Reading the interface of a minibinder against a HAD family phosphatase

The starting design is an 85-residue helical minibinder that lays its first helix across a HAD family phosphatase from Planctomycetota, with support from its third helix.

Target (possibly one domain of the protein): MQQGDDRKPVNPQPMKVICFDFGGVLVRICRSWEEACAKAGIDSEQLGLPAVDMLVASGHAARFQRGEIPFDDFIQNEVERLENRFTPEQLRAIHASWLIEEVGEMTPLIMRLNALGLITASLSNTDPEHWKSLSEMSVIRALQIPGLSFEYGLLKPDPAIYHEAESRFNASGSSILFFDDLPENIEGAVRCGWNAVLIDPLQPAVAQVERGLEAFGIEI

Starting binder: MRRRRKLTFAEKQEARKEYTLLYLEIIYLLRELAEVESSGDPDEARIEEIKEQIEEKREELQEYVELLGDIENYDSYFQRYLDAN

Binder helix 1 runs along the target helix bearing Pro183, Glu184, Glu187 and Val190, and reaches target Asn195, Leu198, Ala215 and Phe216. Binder helix 3 meets the target around Ala196 and the Asp200 loop. All structures and outcomes here are computed predictions, not laboratory measurements. Each mutant is built on, and compared with, the best design so far, called the incumbent. Residues are the binder's unless labelled as the target's.

1. p.Arg5Lys and p.Leu24Val. Arg5 is in a loop with no lasting target contact, while Leu24, in helix 1, rests against target Pro183, Ile186 and Glu187. The mutant outperforms the start in silico and becomes the incumbent. Val24 keeps only the proline, but Thr20 now meets target Val190 and Arg31 reaches target Pro183. The shorter side chain may let the helix settle more snugly, although its effect is not separated from that of Lys5.

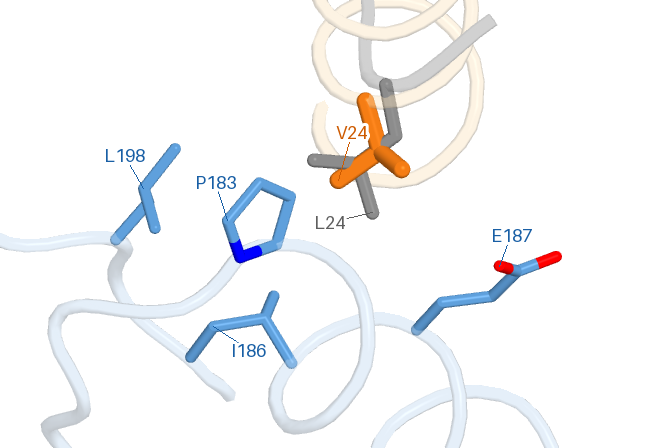
The p.Leu24Val site with target Pro183, Ile186, Glu187 and Leu198; in the close-ups, old side chains are gray, new ones orange and target residues blue. These views use one predicted model apiece and draw its polar contacts as dashes; some don't hold up in repeat predictions, and the text doesn't count them.

2. p.Gln13Glu and p.Tyr28Trp, both in helix 1. Gln13 hydrogen-bonds to the backbone of target Ser174, and Tyr28 lies against target Glu184 and Glu187, hydrogen-bonding to the latter. The modelled interface deteriorates sharply. Glu13 loses the backbone bond, perhaps because a carboxylate cannot donate hydrogen bonds as an amide does. Trp28 still bonds to target Glu187 but no longer lies against it. Either change could be responsible.

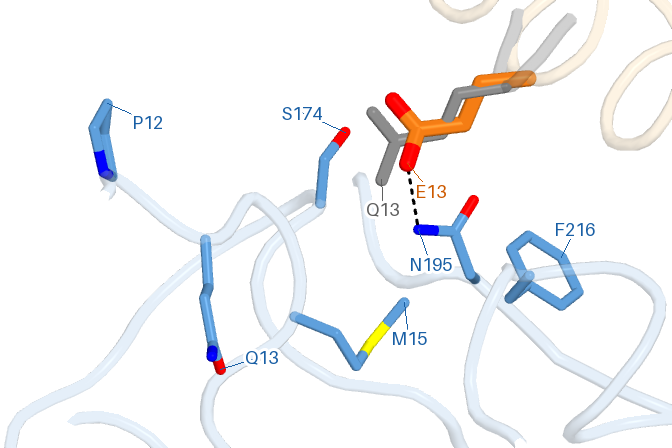
The p.Gln13Glu site with target Met15, Ser174, Asn195 and Phe216.

3. p.Arg3Ser and p.Tyr77Ile. Arg3 is a loop residue clear of the target, and Tyr77, in helix 3, leans on target Asp200. The prediction is essentially unchanged, so the incumbent stays. Ile77 touches target Leu198 as well as Asp200, and Arg80 picks up target Leu202. In this background, an aliphatic side chain seems able to stand in for the ring.

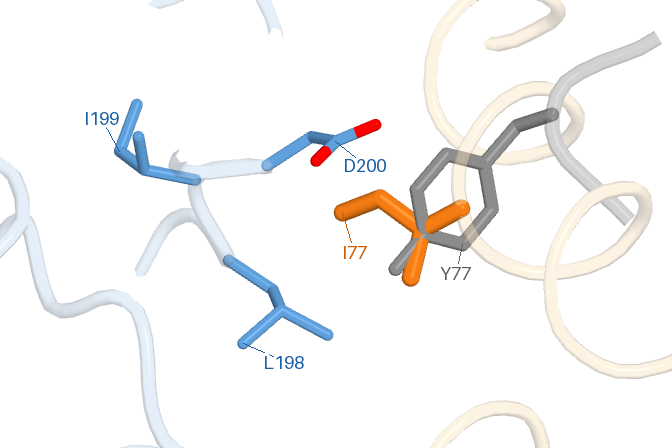
The p.Tyr77Ile site with target Leu198, Ile199 and Asp200.

4. p.Arg16Phe and p.Glu72Gly. Arg16, in helix 1, contacts target Ala215 and Phe216 and hydrogen-bonds to the alanine's backbone. Glu72, in a loop, has no stable partner on the target. The mutant performs about as well in silico and is not kept. Phe16 retains only target Phe216, and the binder shifts: Thr20 bonds to the backbone of target Ala196, Tyr28 reaches target Pro183 and Ile71 meets target Ala215. These gains may offset the lost bond.

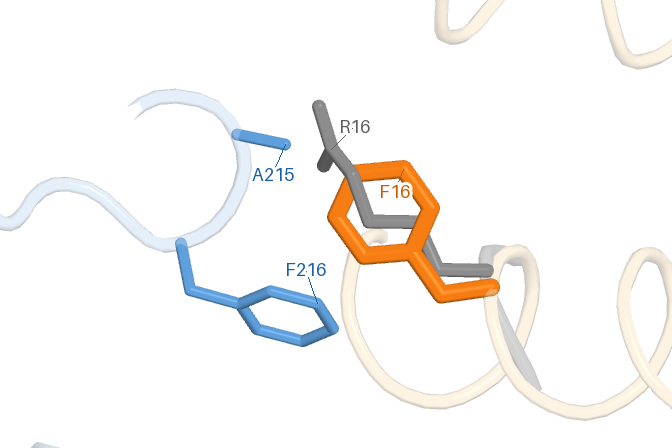
The p.Arg16Phe site with target Ala215 and Phe216.

5. p.Lys12Arg, p.Ala15Leu and p.Ser76Glu. The first two are in helix 1 and the last in helix 3, and none of the old residues consistently touches the target. Together they are predicted to stabilize the complex, and this mutant takes over as incumbent. The new side chains make no regular contact either, so contacts do not explain the gain. An effect on the binder's own helices is possible.

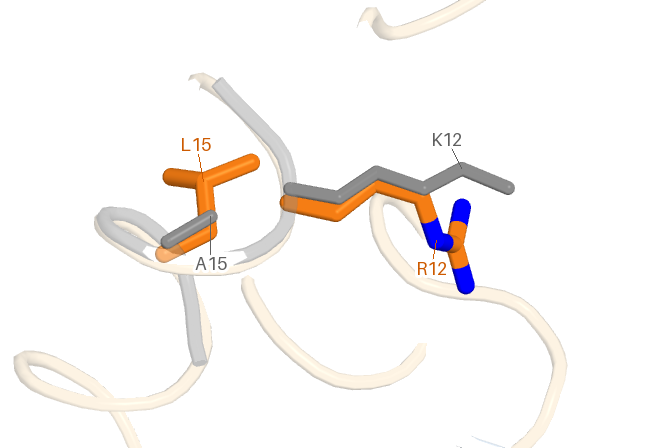
The p.Ala15Leu and p.Lys12Arg sites, with no target residue close enough to be drawn.

6. p.Lys17Tyr and p.Arg80Glu. Lys17, in helix 1, lies across target Val190 and Asn195 and bonds to the backbone of target Gly193. Arg80, in helix 3, forms a salt bridge with target Asp200 and touches target Gln203. The mutant underperforms in silico. The binder adopts a different pose, with Tyr17 against target Leu198 and Glu80 disengaged. An acid facing the aspartate would be repelled, and the bulky ring may also disfavor the old placement.

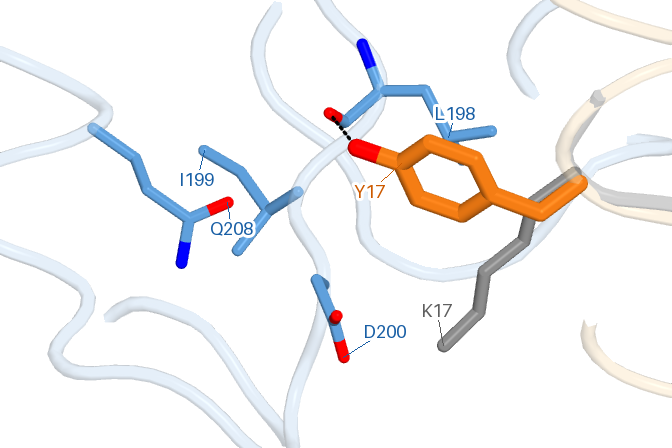
The p.Lys17Tyr site with target Leu198, Ile199, Asp200 and Gln208, the old binder laid onto the new pose.

7. p.Val24Leu, p.Arg31Asn and p.Tyr77Arg. Val24 touches target Pro183, Arg31 in helix 1 forms a salt bridge with target Glu184, and Tyr77 rests on target Asp200. The set is predicted to destabilize the complex severely. Leu24 regains its original contacts, but Asn31 loses the bridge, Arg77 only grazes target Leu198, and Tyr28 trades target Glu184 for Pro183. Losing hold of that glutamate is a plausible cause, since asparagine is short and uncharged, but the other substitutions may contribute.

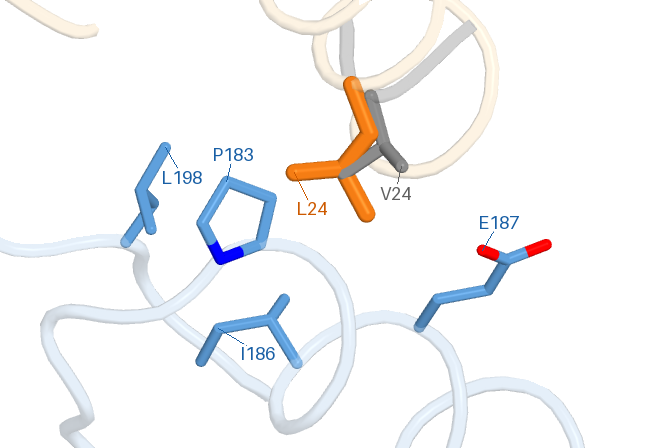
The p.Val24Leu site with target Pro183, Ile186, Glu187 and Leu198.

8. p.Tyr28Gln, p.Glu72Asp and p.Tyr77His. Tyr28 covers target Glu184 and Glu187, Glu72 is unengaged, and Tyr77 sits against target Asp200. The modelled interface deteriorates greatly. This happens even though Asp72 gains a salt bridge with target Arg211 and His77 a hydrogen bond to target Asp200. Gln28 keeps the bond to target Glu187 but loses the ring's packing, which suggests that the hydrogen bond alone is not enough here.

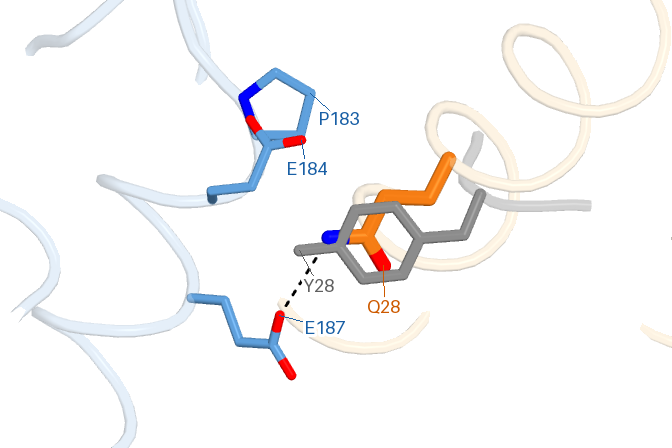
The p.Tyr28Gln site with target Pro183, Glu184 and Glu187.

9. p.Ala10Leu, p.Lys17His and p.Arg80His. Ala10, in helix 1, touches target Pro12, Lys17 spans target Val190, Gly193 and Asn195, and Arg80 pairs with target Asp200. In silico, the mutant underperforms by a wide margin. Leu10 keeps the proline, and His17 hydrogen-bonds to target Asn195 and the backbone of target Trp194. His80, however, offers the aspartate only a hydrogen bond. Histidine is mostly uncharged, so the missing salt bridge may outweigh the new contacts.

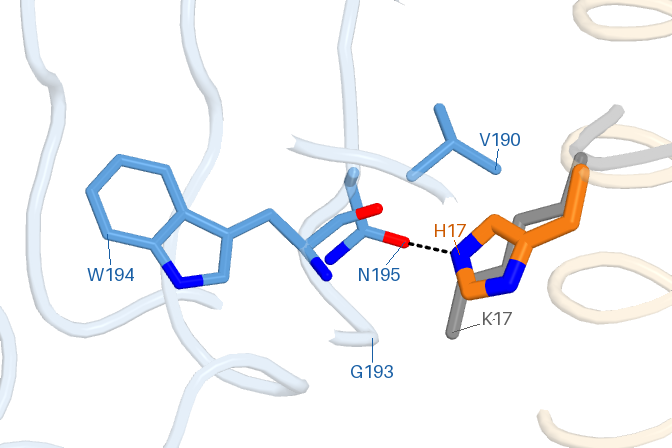
The p.Lys17His site with target Val190, Gly193, Trp194 and Asn195.

10. p.Lys17Ala and p.Ile27Leu. Lys17 has the same contacts around target Gly193, and Ile27, in helix 1, sits on target Pro183. The modelled interface holds about level, and the incumbent is retained. Ala17 merely brushes target Val190, Leu27 keeps the proline, and Gln13 bonds to the backbone of target Ser174. The lysine's contacts therefore look dispensable, which shifts suspicion in mutants 6 and 9 toward losing Arg80 or putting a ring at position 17.

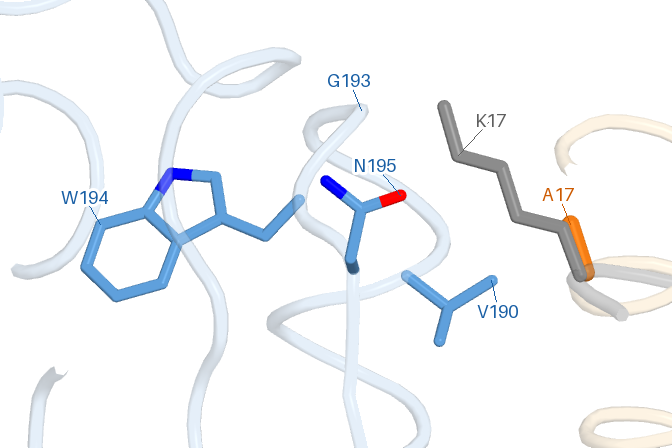
The p.Lys17Ala site with target Val190, Gly193, Trp194 and Asn195.

11. p.Phe9His, p.Arg16Lys and p.Arg80Gln. Phe9, early in helix 1, skims target Phe216, Arg16 holds target Ala215 and Phe216, and Arg80 bridges to target Asp200. The substitutions are predicted to destabilize the complex markedly. His9 meets target Pro12, and Lys16 preserves the backbone bond and the phenylalanine contact. Gln80 disengages, and Tyr77 also lets go of target Asp200. Helix 3 losing that loop is the likeliest explanation, and a new bridge from Glu72 to target Arg211 does not make up the deficit.

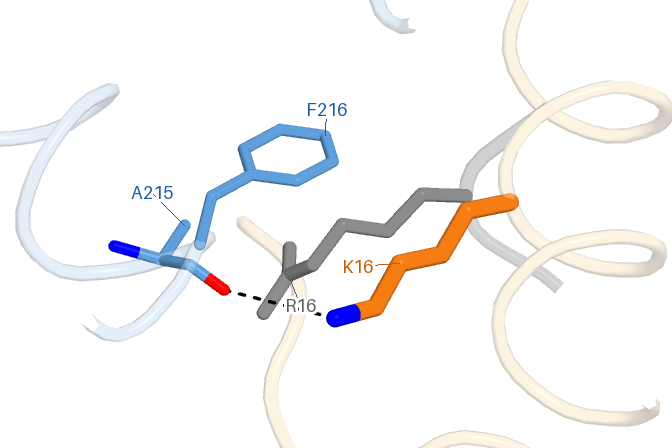
The p.Arg16Lys site with target Ala215 and Phe216.

12. p.Arg16Tyr, p.Val24Phe and p.Glu72Trp. Arg16 lies against target Ala215 and Phe216, Val24 against target Pro183, and Glu72 has no regular partner. The mutant underperforms heavily in silico. The binder cannot be placed reliably, so there are no new contacts to interpret. Since a ring at position 16 is tolerated in mutant 4, crowding by Phe24 is a reasonable guess, although Tyr16 and Trp72 are not cleared.

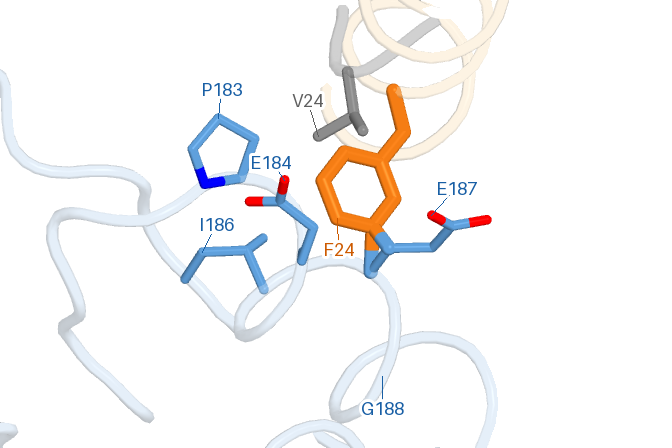
The p.Val24Phe site with target Pro183, Glu184, Ile186 and Glu187.

13. p.Leu21Tyr, p.Tyr77His and p.Arg80Ser. Leu21, in helix 1, nestles among target Glu187, Val190 and Arg191, while Tyr77 and Arg80 both engage target Asp200. The modelled interface deteriorates. The binder docks differently, with Tyr21 on target Leu198, His77 bonded to target Arg191 and Ser80 out of contact. Tyrosine may be too large for the leucine's niche, and serine cannot replace the salt bridge.

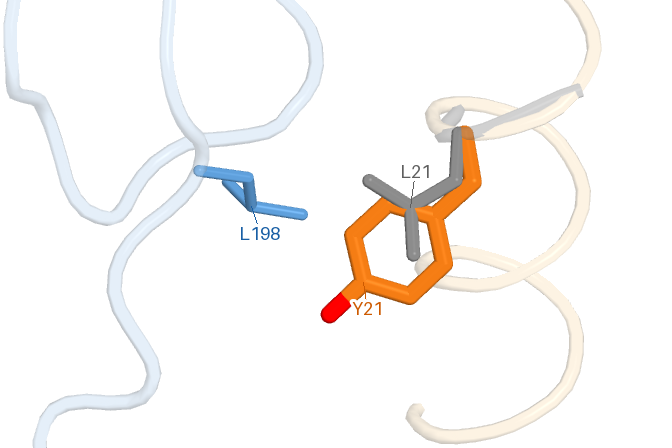
The p.Leu21Tyr site with target Leu198, the old binder laid onto the new pose.

14. p.Phe9Ile, p.Tyr28Ala and p.Arg80Lys. Phe9 lightly touches target Phe216, Tyr28 covers target Glu184 and Glu187, and Arg80 reaches target Asp200 and Gln203. The prediction is that the complex is strongly destabilized. Ile9 and Ala28 have no lasting contacts, and Lys80 makes only glancing ones despite its charge. Arginine's longer reach and forked head may be needed, but removing the tyrosine could also account for much of the loss.

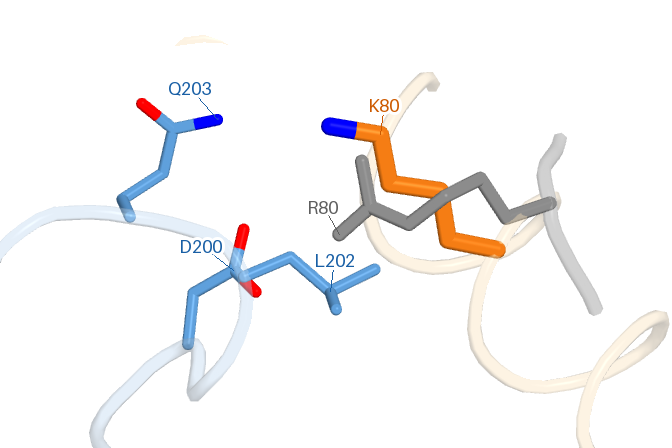
The p.Arg80Lys site with target Asp200, Leu202 and Gln203, the old binder laid onto the new pose.

15. p.Tyr23Phe, p.Ala34Val and p.Glu35Ala, all in helix 1. Tyr23 rests against target Leu198, and the other two stay off the target. The modelled interface improves, making this the new incumbent. Phe23 keeps the same contact, while Val34 and Ala35 add none, so the contacts leave the gain unexplained. Dropping a hydroxyl beside a leucine could help, as could removing negative charge from a binder facing an acidic patch.

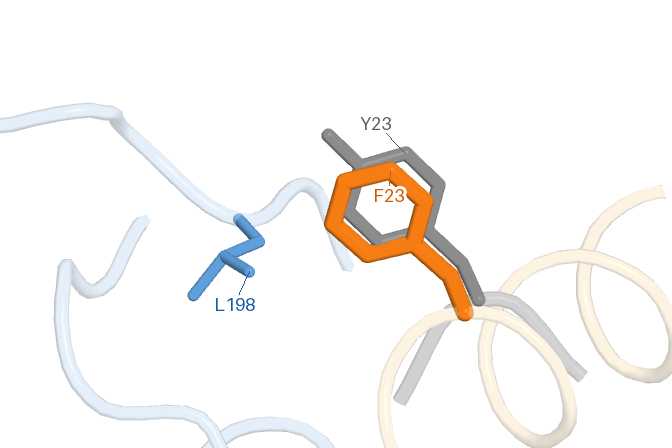
The p.Tyr23Phe site with target Leu198.

16. p.Leu21Ala and p.Tyr28Ile. Leu21 contacts target Glu187, Val190 and Arg191, and Tyr28 contacts target Glu184 and Glu187. This mutant underperforms drastically in silico. No dependable binding arrangement emerges. Both old residues lie along the same target helix, so shrinking one while stripping the other of its ring and hydroxyl probably removes too much of the central contact surface.

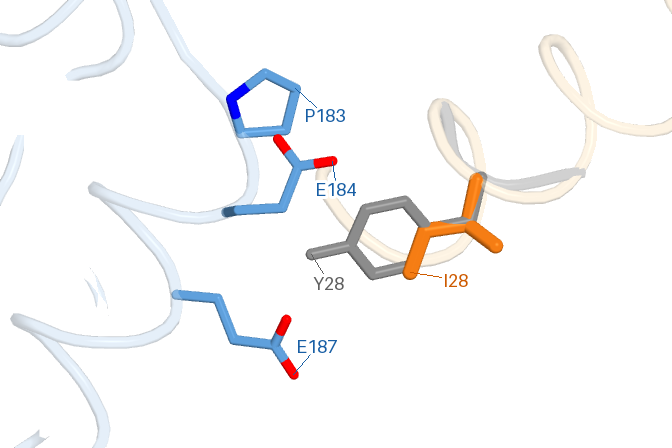
The p.Tyr28Ile site with target Pro183, Glu184 and Glu187, the variant laid onto the earlier design's pose.

17. p.Lys6Asn, p.Phe9Lys and p.Tyr77Ile. Lys6 is a loop residue away from the interface. In this incumbent, Phe9 sits against target Phe216, and Tyr77 against target Leu198 and Asp200. The substitutions are predicted to destabilize the complex, and are dropped. Asn6 stays unengaged, Lys9 turns to target Pro12, and Ile77 hardly reaches target Asp200. Ile77 is tolerated in mutant 3, so the cost may come from losing the aromatic pairing at position 9, or from isoleucine fitting this background less well.

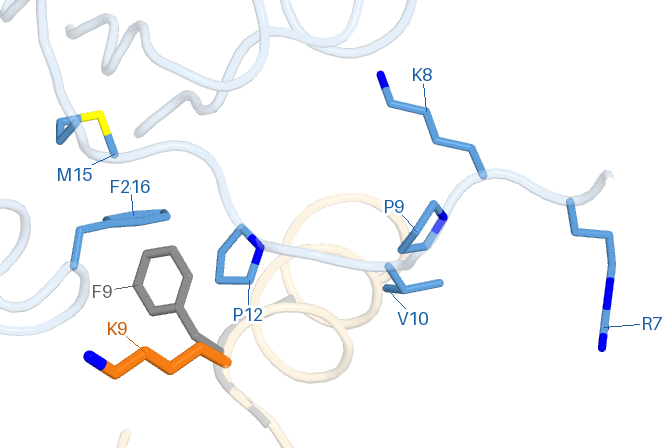
The p.Phe9Lys site with target Val10, Pro12, Met15 and Phe216.

The best design overall is mutant 15, which far outperforms the start in silico and has a confidently predicted interface. It carries p.Arg5Lys, p.Lys12Arg, p.Ala15Leu, p.Tyr23Phe, p.Leu24Val, p.Ala34Val, p.Glu35Ala and p.Ser76Glu.

Final binder: MRRRKKLTFAERQELRKEYTLLFVEIIYLLRELVAVESSGDPDEARIEEIKEQIEEKREELQEYVELLGDIENYDEYFQRYLDAN

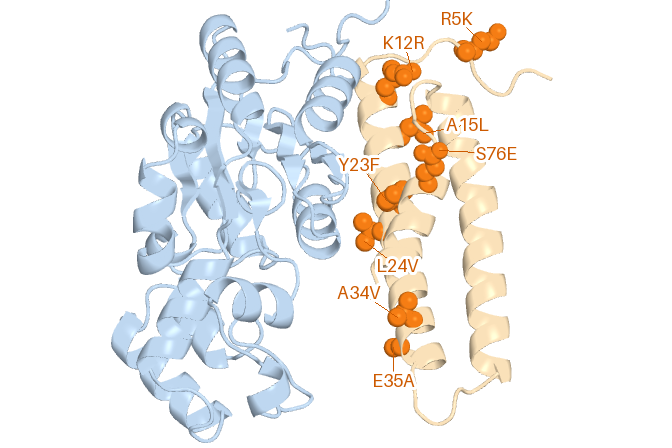
The final complex, with the target pale blue, the binder pale orange and side chains that differ from the start as orange spheres.

So what does this target want? With the caveat that no substitution is tested alone, the predictions favor a helix with compact hydrophobic side chains along the target helix: Leu21 by target Val190, and Val24 and Ile27 (or leucine) on target Pro183. They also favor Phe23 against target Leu198, and Phe9 and Arg16 around target Phe216. The target's acidic residues are best met by Tyr28, which combines ring packing with a hydrogen bond to target Glu187, by Arg31 opposite target Glu184, and by Arg80 opposite target Asp200, with Tyr77 alongside. Every mutant that replaces Tyr28 or Arg80 fares worse, whereas positions 16, 17 and 77 show some latitude.

The predictions argue against rings at positions 17, 21 and 24, acids at 13 and 80, and giving up either arginine salt bridge, even when new polar contacts appear elsewhere. Positions off the interface deserve attention too, since every improving mutant includes a change to at least one.